Designing a minibinder against NusG

The target is the antitermination protein NusG from Flavobacteriaceae, possibly just one domain of it. The site is a short helix together with the loops around it and the N-terminal stretch of the chain. Every complex here is a computer model, and every outcome is predicted from those models rather than measured.

Target sequence: MIKNFPKGWHVLYVKSRHEKKVHDLLLDVSLDSFLPMIKTTRKWSDRMKTSLKPLFPSYVFVNIKSSRDFHKALSVRSEGSFVRFGTKYARVSETDMCLIKLLTSSTSIKDVEVGVDLPLEGSFKVVNEGALLGLKCKVLNVNNKNKIVVRIESIQQNICVTIPVSYLSDLKTAV

Starting binder, 65 residues: MEEKIKAMMKRFGYTDEDFERIKRNHPEELELLKELIRLARDDEDEDFALMLVLEEVEEAEEAAQ

The two are predicted to dock like this:
Amino acid sequence: MIKNFPKGWHVLYVKSRHEKKVHDLLLDVSLDSFLPMIKTTRKWSDRMKTSLKPLFPSYVFVNIKSSRDFHKALSVRSEGSFVRFGTKYARVSETDMCLIKLLTSSTSIKDVEVGVDLPLEGSFKVVNEGALLGLKCKVLNVNNKNKIVVRIESIQQNICVTIPVSYLSDLKTAV
Amino acid sequence: MEEKIKAMMKRFGYTDEDFERIKRNHPEELELLKELIRLARDDEDEDFALMLVLEEVEEAEEAAQ
Repeated sequence: MIKNFPKGWHVLYVKSRHEKKVHDLLLDVSLDSFLPMIKTTRKWSDRMKTSLKPLFPSYVFVNIKSSRDFHKALSVRSEGSFVRFGTKYARVSETDMCLIKLLTSSTSIKDVEVGVDLPLEGSFKVVNEGALLGLKCKVLNVNNKNKIVVRIESIQQNICVTIPVSYLSDLKTAV
Repeated sequence: MEEKIKAMMKRFGYTDEDFERIKRNHPEELELLKELIRLARDDEDEDFALMLVLEEVEEAEEAAQ
């Protein structure tokens, strides 16, 4: 019996700055593909410039539901390969997919930073109401009380974001 | 190619009789597996392809019972 070899969401590692191209190629072959994008703002001389960048550089998410889906994914002409942790493919849970989609679709979430350390102290909190219902995070225990760290366990990534101060009252200790 | 697939299947606890059953009853799936192995970049891609195809074959055989 083949145990626990997963149909589901995976991460395709692609060349930097090729994420949109590969995402579009995957859609063209009718694969279920997701490329999480965030807005970034930079100062340029006297003005602010806003651009969209991949939340996770070089990562494109693809849902492999069958061997034919895997064939399509391998047939896309790119420098991509499936991400692994050790010898196992990095499978992204539906919960983590929902978290990523929530973080990238909200207009209230700002200052997104990937790769931060997860605070050692404190318990996980869960958003109990509102637009971010179900988001699991830790609150940073320093001067920035409206910053939270969200752990995306499936891809071993931490994301620090700024949320509206009013949302802090919606956080409850995770049980 | 067939000998390679048989060797791969043995590592996962399948027999040569299992391979012959798949060849007889699931020829389209076997051909897809061969193509996936040709596209694979390393042993992990090959193993992933094998596991996907074998799972689908087992599901199809259960549904036919």

The target's helix presents S67, R68, F70, H71, L74 and S75, with P6, K7, R77, R84 and Y89 nearby. The binder meets it with helix 3, helix 4 and the loop between them. Each variant is built on the best design so far, called the reference, and compared with it. All mutations are in the binder.

1. E59D leaves predicted affinity essentially unchanged. In helix 4, E59 forms a salt bridge with the target's K7, whereas the shorter aspartate only grazes that lysine. Binder M51 also picks up packing against target P6. The salt bridge may be worth little, or the new packing may offset its loss. The starting design remains the reference.

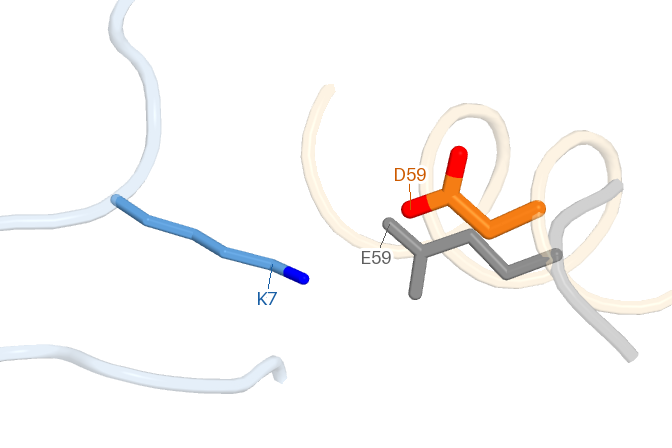
E59D beside target K7, with the old side chain in gray, the new one in orange and target residues in blue. Each close-up shows one of several predicted models, with close polar atoms joined by dashes; a bond that most other predictions lack is treated as absent in the text.

2. E46I with D47V comes out ahead in the prediction and becomes the reference. Neither helix 4 position holds a steady contact with the target, before or after, so contacts don't explain the gain. Removing two charges from a very acidic stretch may ease repulsion within the binder, but the mutations' separate contributions are unknown.

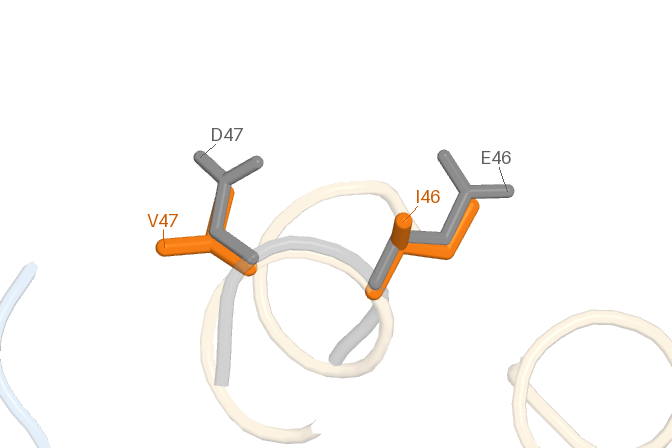
E46I and D47V, with no target residue close enough to be drawn.

3. F48Y gives a far poorer predicted binder and is dropped. From helix 4, F48 packs against the target's P6, H10, I64, F70 and Y89. With tyrosine, the binder cannot be placed reliably at all. The only addition is a hydroxyl, which suggests that this largely nonpolar spot lacks either room or a hydrogen-bonding partner for it.

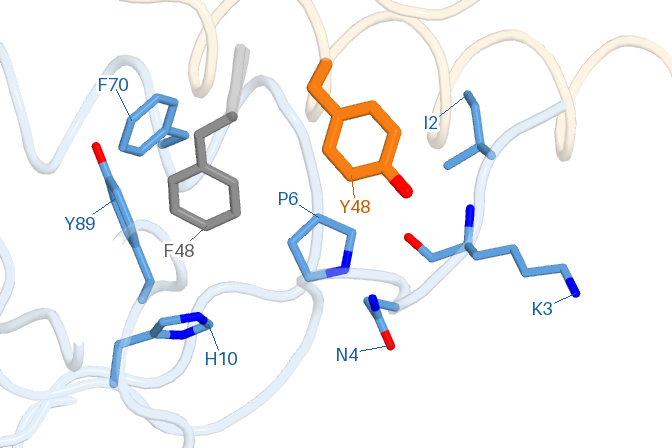
F48Y overlaid on the reference pose, among target P6, H10, F70 and Y89.

4. L39S is disfavored by the calculation, so leucine stays. This helix 3 residue packs against the target's L74 and hydrogen-bonds to R77 through its backbone. Serine keeps neither interaction and merely brushes H71 and R77. A small polar side chain is probably a poor cover for the target's leucine.

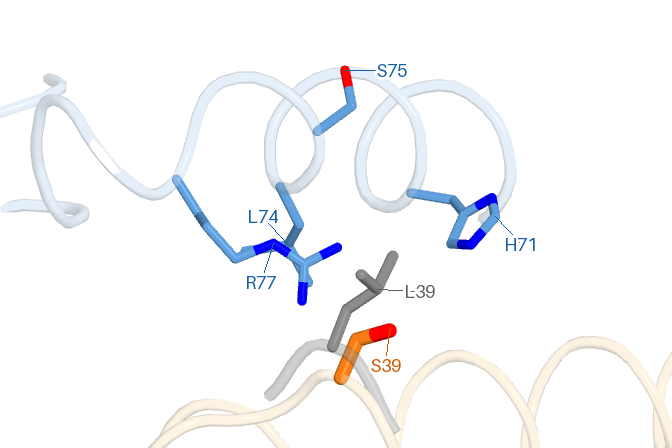
L39S near target H71, L74, S75 and R77.

5. With D45E, predicted affinity increases, and the mutation is kept. In helix 4, D45 has salt bridges to the target's R77 and R84, plus side-chain and backbone hydrogen bonds to Y89. Glutamate retains only the R77 bridge and the backbone bond. Fewer contacts fare better here, perhaps because the longer side chain reaches R77 with less strain.

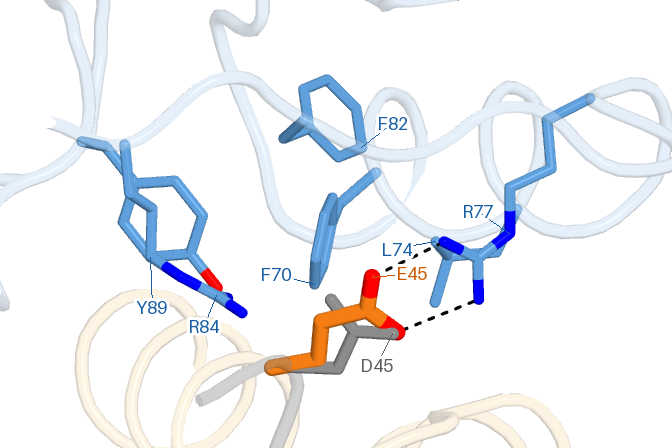
D45E with target R77, R84 and Y89.

6. E44K with F48H falls far behind in the prediction, and neither is kept. E44, early in helix 4, packs against the target's R84 and Y89 and makes a backbone hydrogen bond to Y89. The variant has no dependable pose. Lysine could be repelled by R84, and histidine brings a polar ring to the patch around target P6 and F70. Either could be responsible.

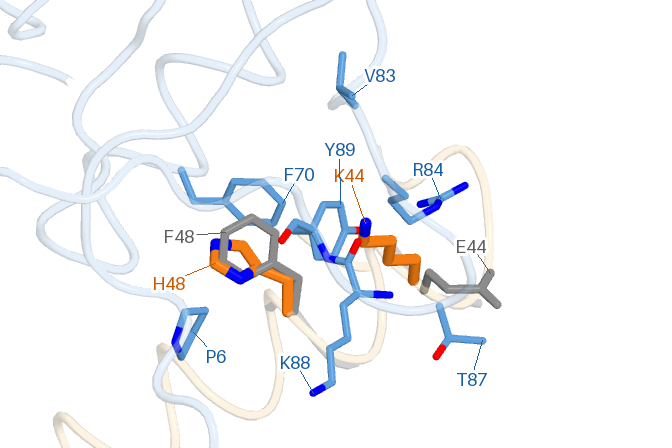
E44K and F48H overlaid on the reference pose, near target P6, F70, R84 and Y89.

7. R41E with L52W is predicted to destabilize the complex severely and is discarded. Loop residue R41 hydrogen-bonds to the target backbone at S78, E79 and G80, despite lying near the like-charged R77. Binder L52 packs against target P6, S66, S67 and F70. No convincing pose survives. Glutamate cannot donate those hydrogen bonds, and tryptophan may be too large, but the effects cannot be separated.

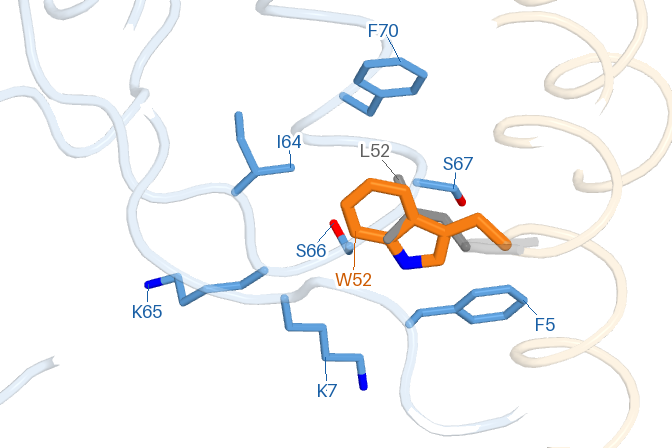
L52W among target K7, S66, S67 and F70.

8. M51L sharply decreases predicted affinity, so methionine stays. From helix 4, M51 lies against the target's I2 and P6, while the leucine variant finds no trustworthy placement. A flexible, unbranched chain may fit the target's N-terminal stretch better than a branched one, although the contacts hardly account for so large an effect.

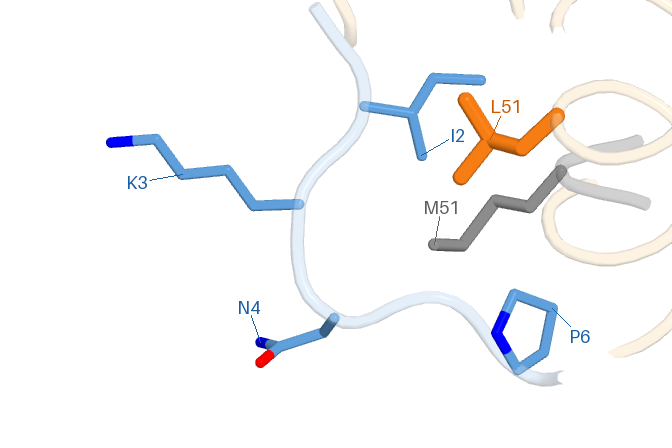
M51L overlaid on the reference pose, beside target I2, K3, N4 and P6.

9. F48Q with E56H is strongly disfavored by the calculation and is not carried forward. In the reference, F48 sits in its nonpolar patch, and E56, further along helix 4, hydrogen-bonds to the side chain and backbone of target S67. The variant docks differently, with Q48 against the target's L52 and H56 hydrogen-bonded to its R17. These contacts belong to another pose and evidently do not make up for the original ones.

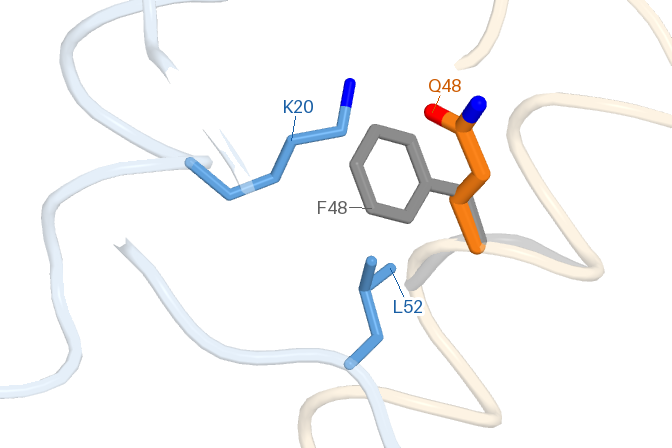
F48Q near target K20 and L52, with the reference binder overlaid on the variant's pose.

10. A40R makes a much poorer predicted binder and is rejected. This loop alanine only skims the target's L74 and R77, and arginine finds no steady partner. The neighbors change more: binder L39 loses its packing on target L74 and its backbone bond to R77, while binder R41 moves onto L74. A long, positive side chain this near R77 seems to displace the loop.

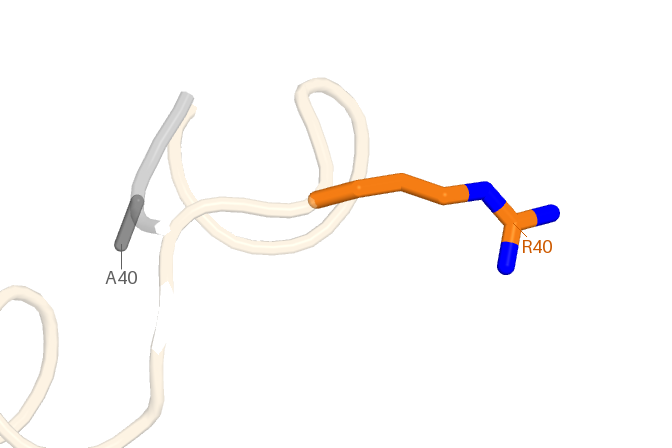
A40R, with no target residue close enough to be drawn.

11. L32W comes out far behind in the prediction, leaving the reference as it is. From helix 3, leucine rests on the target's S67, R68 and H71. With tryptophan, the modelled pose becomes unreliable. The large, rigid ring may be harder to seat against this face of the target helix.

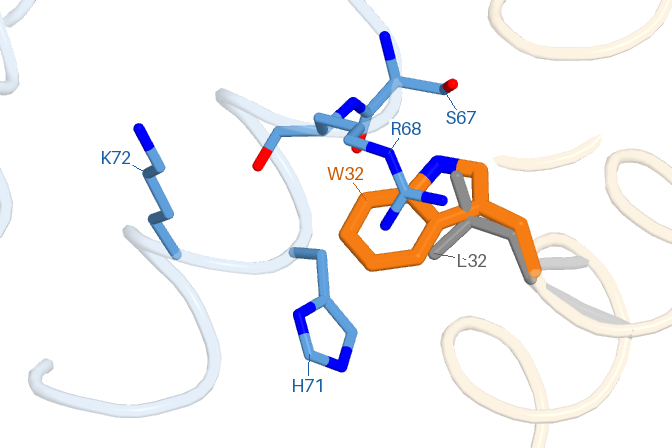
L32W overlaid on the reference pose, next to target S67, R68 and H71.

12. For F48S with M51W, predicted affinity decreases steeply, and both are dropped. F48 and M51 both pack against target P6, with F48 also reaching F70 and Y89, and M51 reaching I2. The variant has no well-defined pose. Serine's polarity and tryptophan's bulk are both plausible causes, so this says little about either alone.

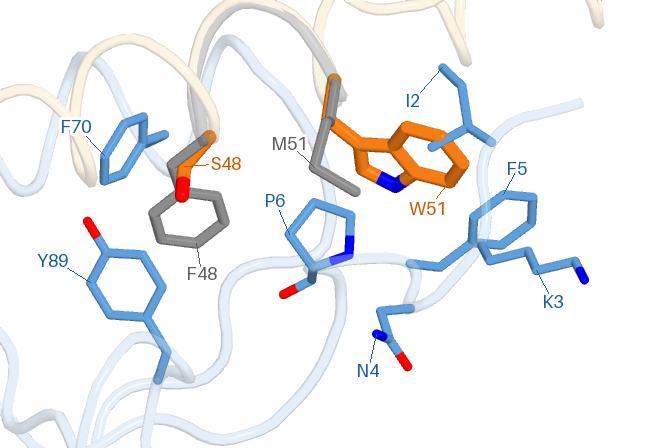
F48S and M51W overlaid on the reference pose, near target I2, P6, F70 and Y89.

13. E58K is favored by the calculation and joins the reference. Neither residue at this helix 4 position touches the target steadily, and the only contact change is that binder E56 stops packing on target S66. That does not explain the gain. A lysine among so many glutamates might stabilize the binder's own helix.

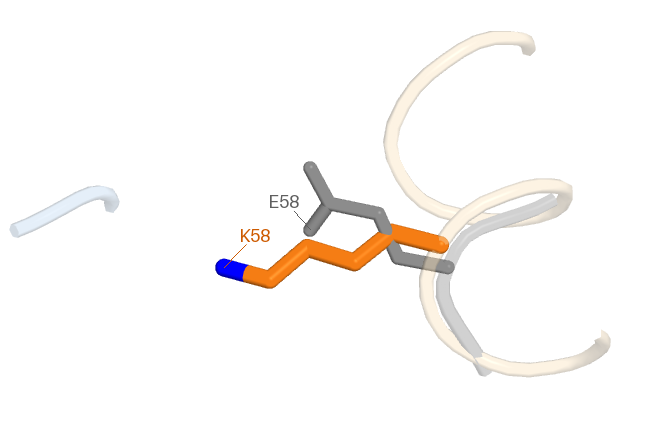
E58K, with no target residue close enough to be drawn.

14. E45D, the reverse of variant 5, is a poorer predicted binder, so glutamate stays. Aspartate trades the salt bridge with target R77 for one with R84 and regains a side-chain hydrogen bond to Y89. Meanwhile, binder L39 loses its backbone bond to R77, and binder R41 loses its hold on target E79. Glutamate wins in both directions, possibly because it lets the neighboring loop sit better.

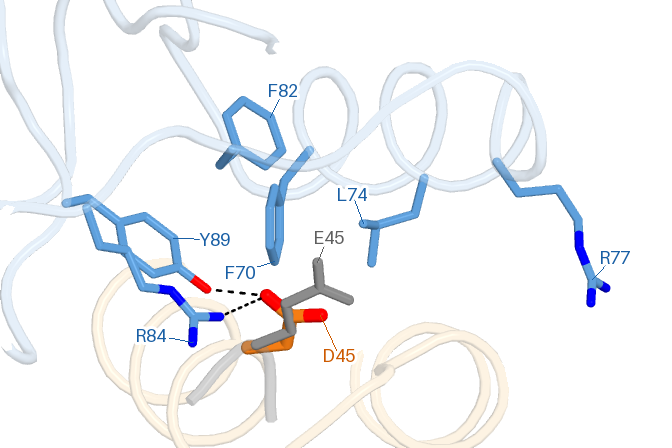
E45D with target R77, R84 and Y89.

15. E56Y is predicted to destabilize the complex greatly and is set aside. The glutamate accepts hydrogen bonds from both the backbone and side chain of target S67, and without it no credible pose emerges. A carboxylate suits the start of a helix, where backbone NH groups are exposed, and a bulky neutral ring probably cannot do that job.

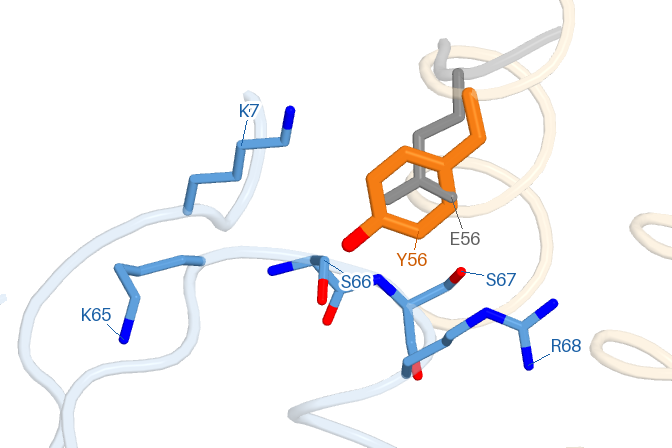
E56Y overlaid on the reference pose, near target K7, S66, S67 and R68.

16. L32W with A49M comes out behind in the prediction and is not kept. This time W32 packs on the target's S67, R68 and H71 and adds a hydrogen bond to S67. In helix 4, M49 touches target F70, as alanine did. Binder E59 gains a salt bridge to K7, but L36 loses its packing on F70, and L39 and R41 lose hydrogen bonds to R77 and E79. The extra bulk may shift the binder. The penalty is milder than in variant 11, but the reference now has E58K, so A49M cannot be credited.

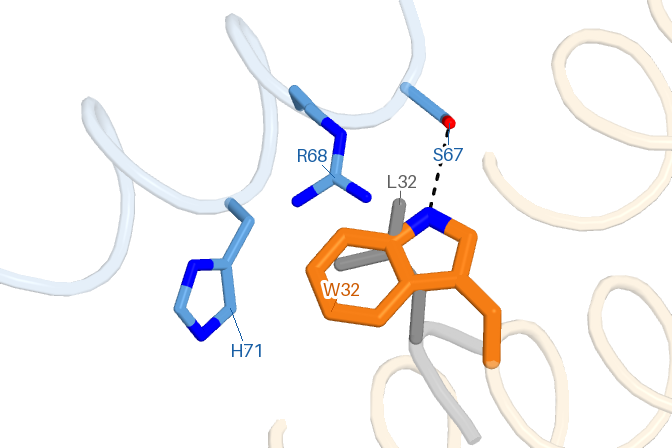
L32W against target S67, R68 and H71.

17. F48A gives a better predicted binder and becomes the reference. Alanine gives up the ring's contacts with target P6, H10 and Y89, and packs on F5 and F70. Binder M51 now reaches target M1 and E56 gains a salt bridge with K7, while A49 loses F70 and L52 loses S66. A small nonpolar side chain apparently lets the target's N-terminal stretch settle differently. The earlier replacements here were all polar, and only tyrosine was tried alone.

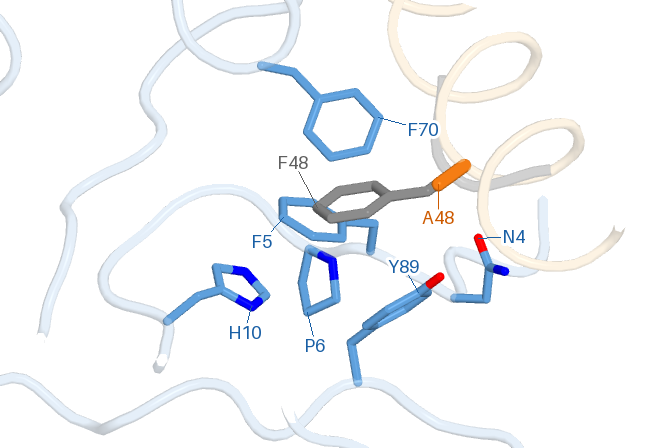
F48A among target F5, P6, H10, F70 and Y89.

18. E44A comes out about level in the prediction and is not adopted. E44 now hydrogen-bonds to target N4 and packs on R84 and Y89, whereas alanine has only glancing contact with I2, R84 and Y89. Binder E45 also loses its backbone bond to Y89, and Y14 and M51 lose target M1. These contacts seem to contribute little overall.

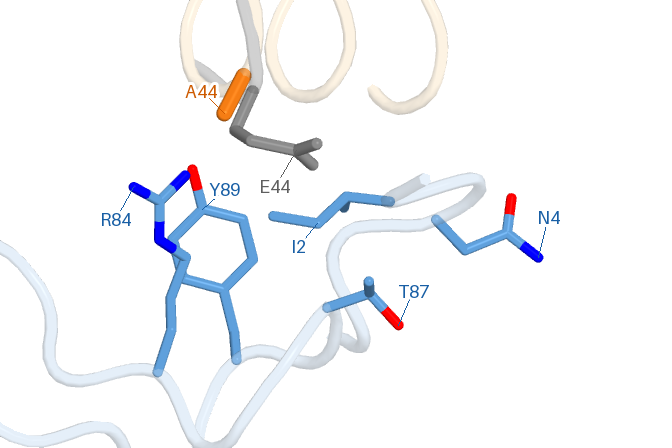
E44A near target I2, N4, R84 and Y89.

19. With E56H, predicted affinity decreases drastically, and glutamate is retained. E56 now combines its S67 hydrogen bonds with the salt bridge to target K7, and the histidine variant yields no reliable pose. Mostly neutral histidine is a poor stand-in for that carboxylate. This also suggests that E56H alone could account for the result of variant 9.

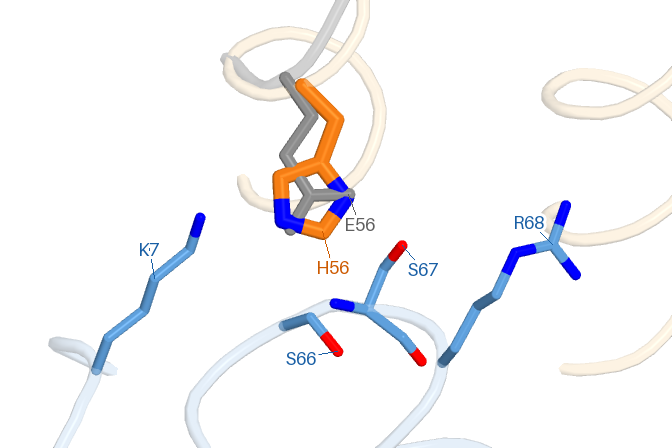
E56H overlaid on the reference pose, near target K7, S66, S67 and R68.

The best design overall is variant 17, carrying D45E, E46I, D47V, F48A and E58K. It is a far better predicted binder than the start, and its interface is modelled with confidence.

Final sequence: MEEKIKAMMKRFGYTDEDFERIKRNHPEELELLKELIRLARDDEEIVAALMLVLEEVKEAEEAAQ

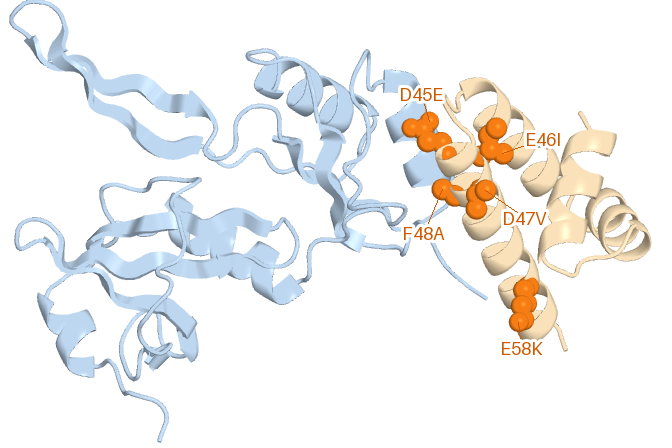
The final complex, with the target in pale blue, the binder in pale orange and side chains that differ from the start as orange spheres.

For this target, the predictions favor medium-sized nonpolar side chains along its helix. Binder L32, L36, L39 and L52 together cover target S67, F70, H71 and L74, although L36 was never varied. Binder position 48 does best with alanine, and position 51, facing the target's N-terminus, prefers methionine to leucine.

Around that core, the predictions favor glutamate at binder position 56, for target S67 and K7, and at 45, for target R77. Binder R41 hydrogen-bonds to the target backbone from S78 to G80, though its value was never isolated. Binder positions 44 and 59 tolerate alanine and aspartate, respectively. Away from the interface, replacing acidic residues at 46 and 47 together, and at 58, is also favored.

The calculations argue against tryptophan at binder position 32, serine at 39, arginine at 40, tyrosine and perhaps other polar residues at 48, and aromatic rings at 56. Extra contacts alone are a poor guide, since at both 45 and 48 the favored side chain touches fewer target residues.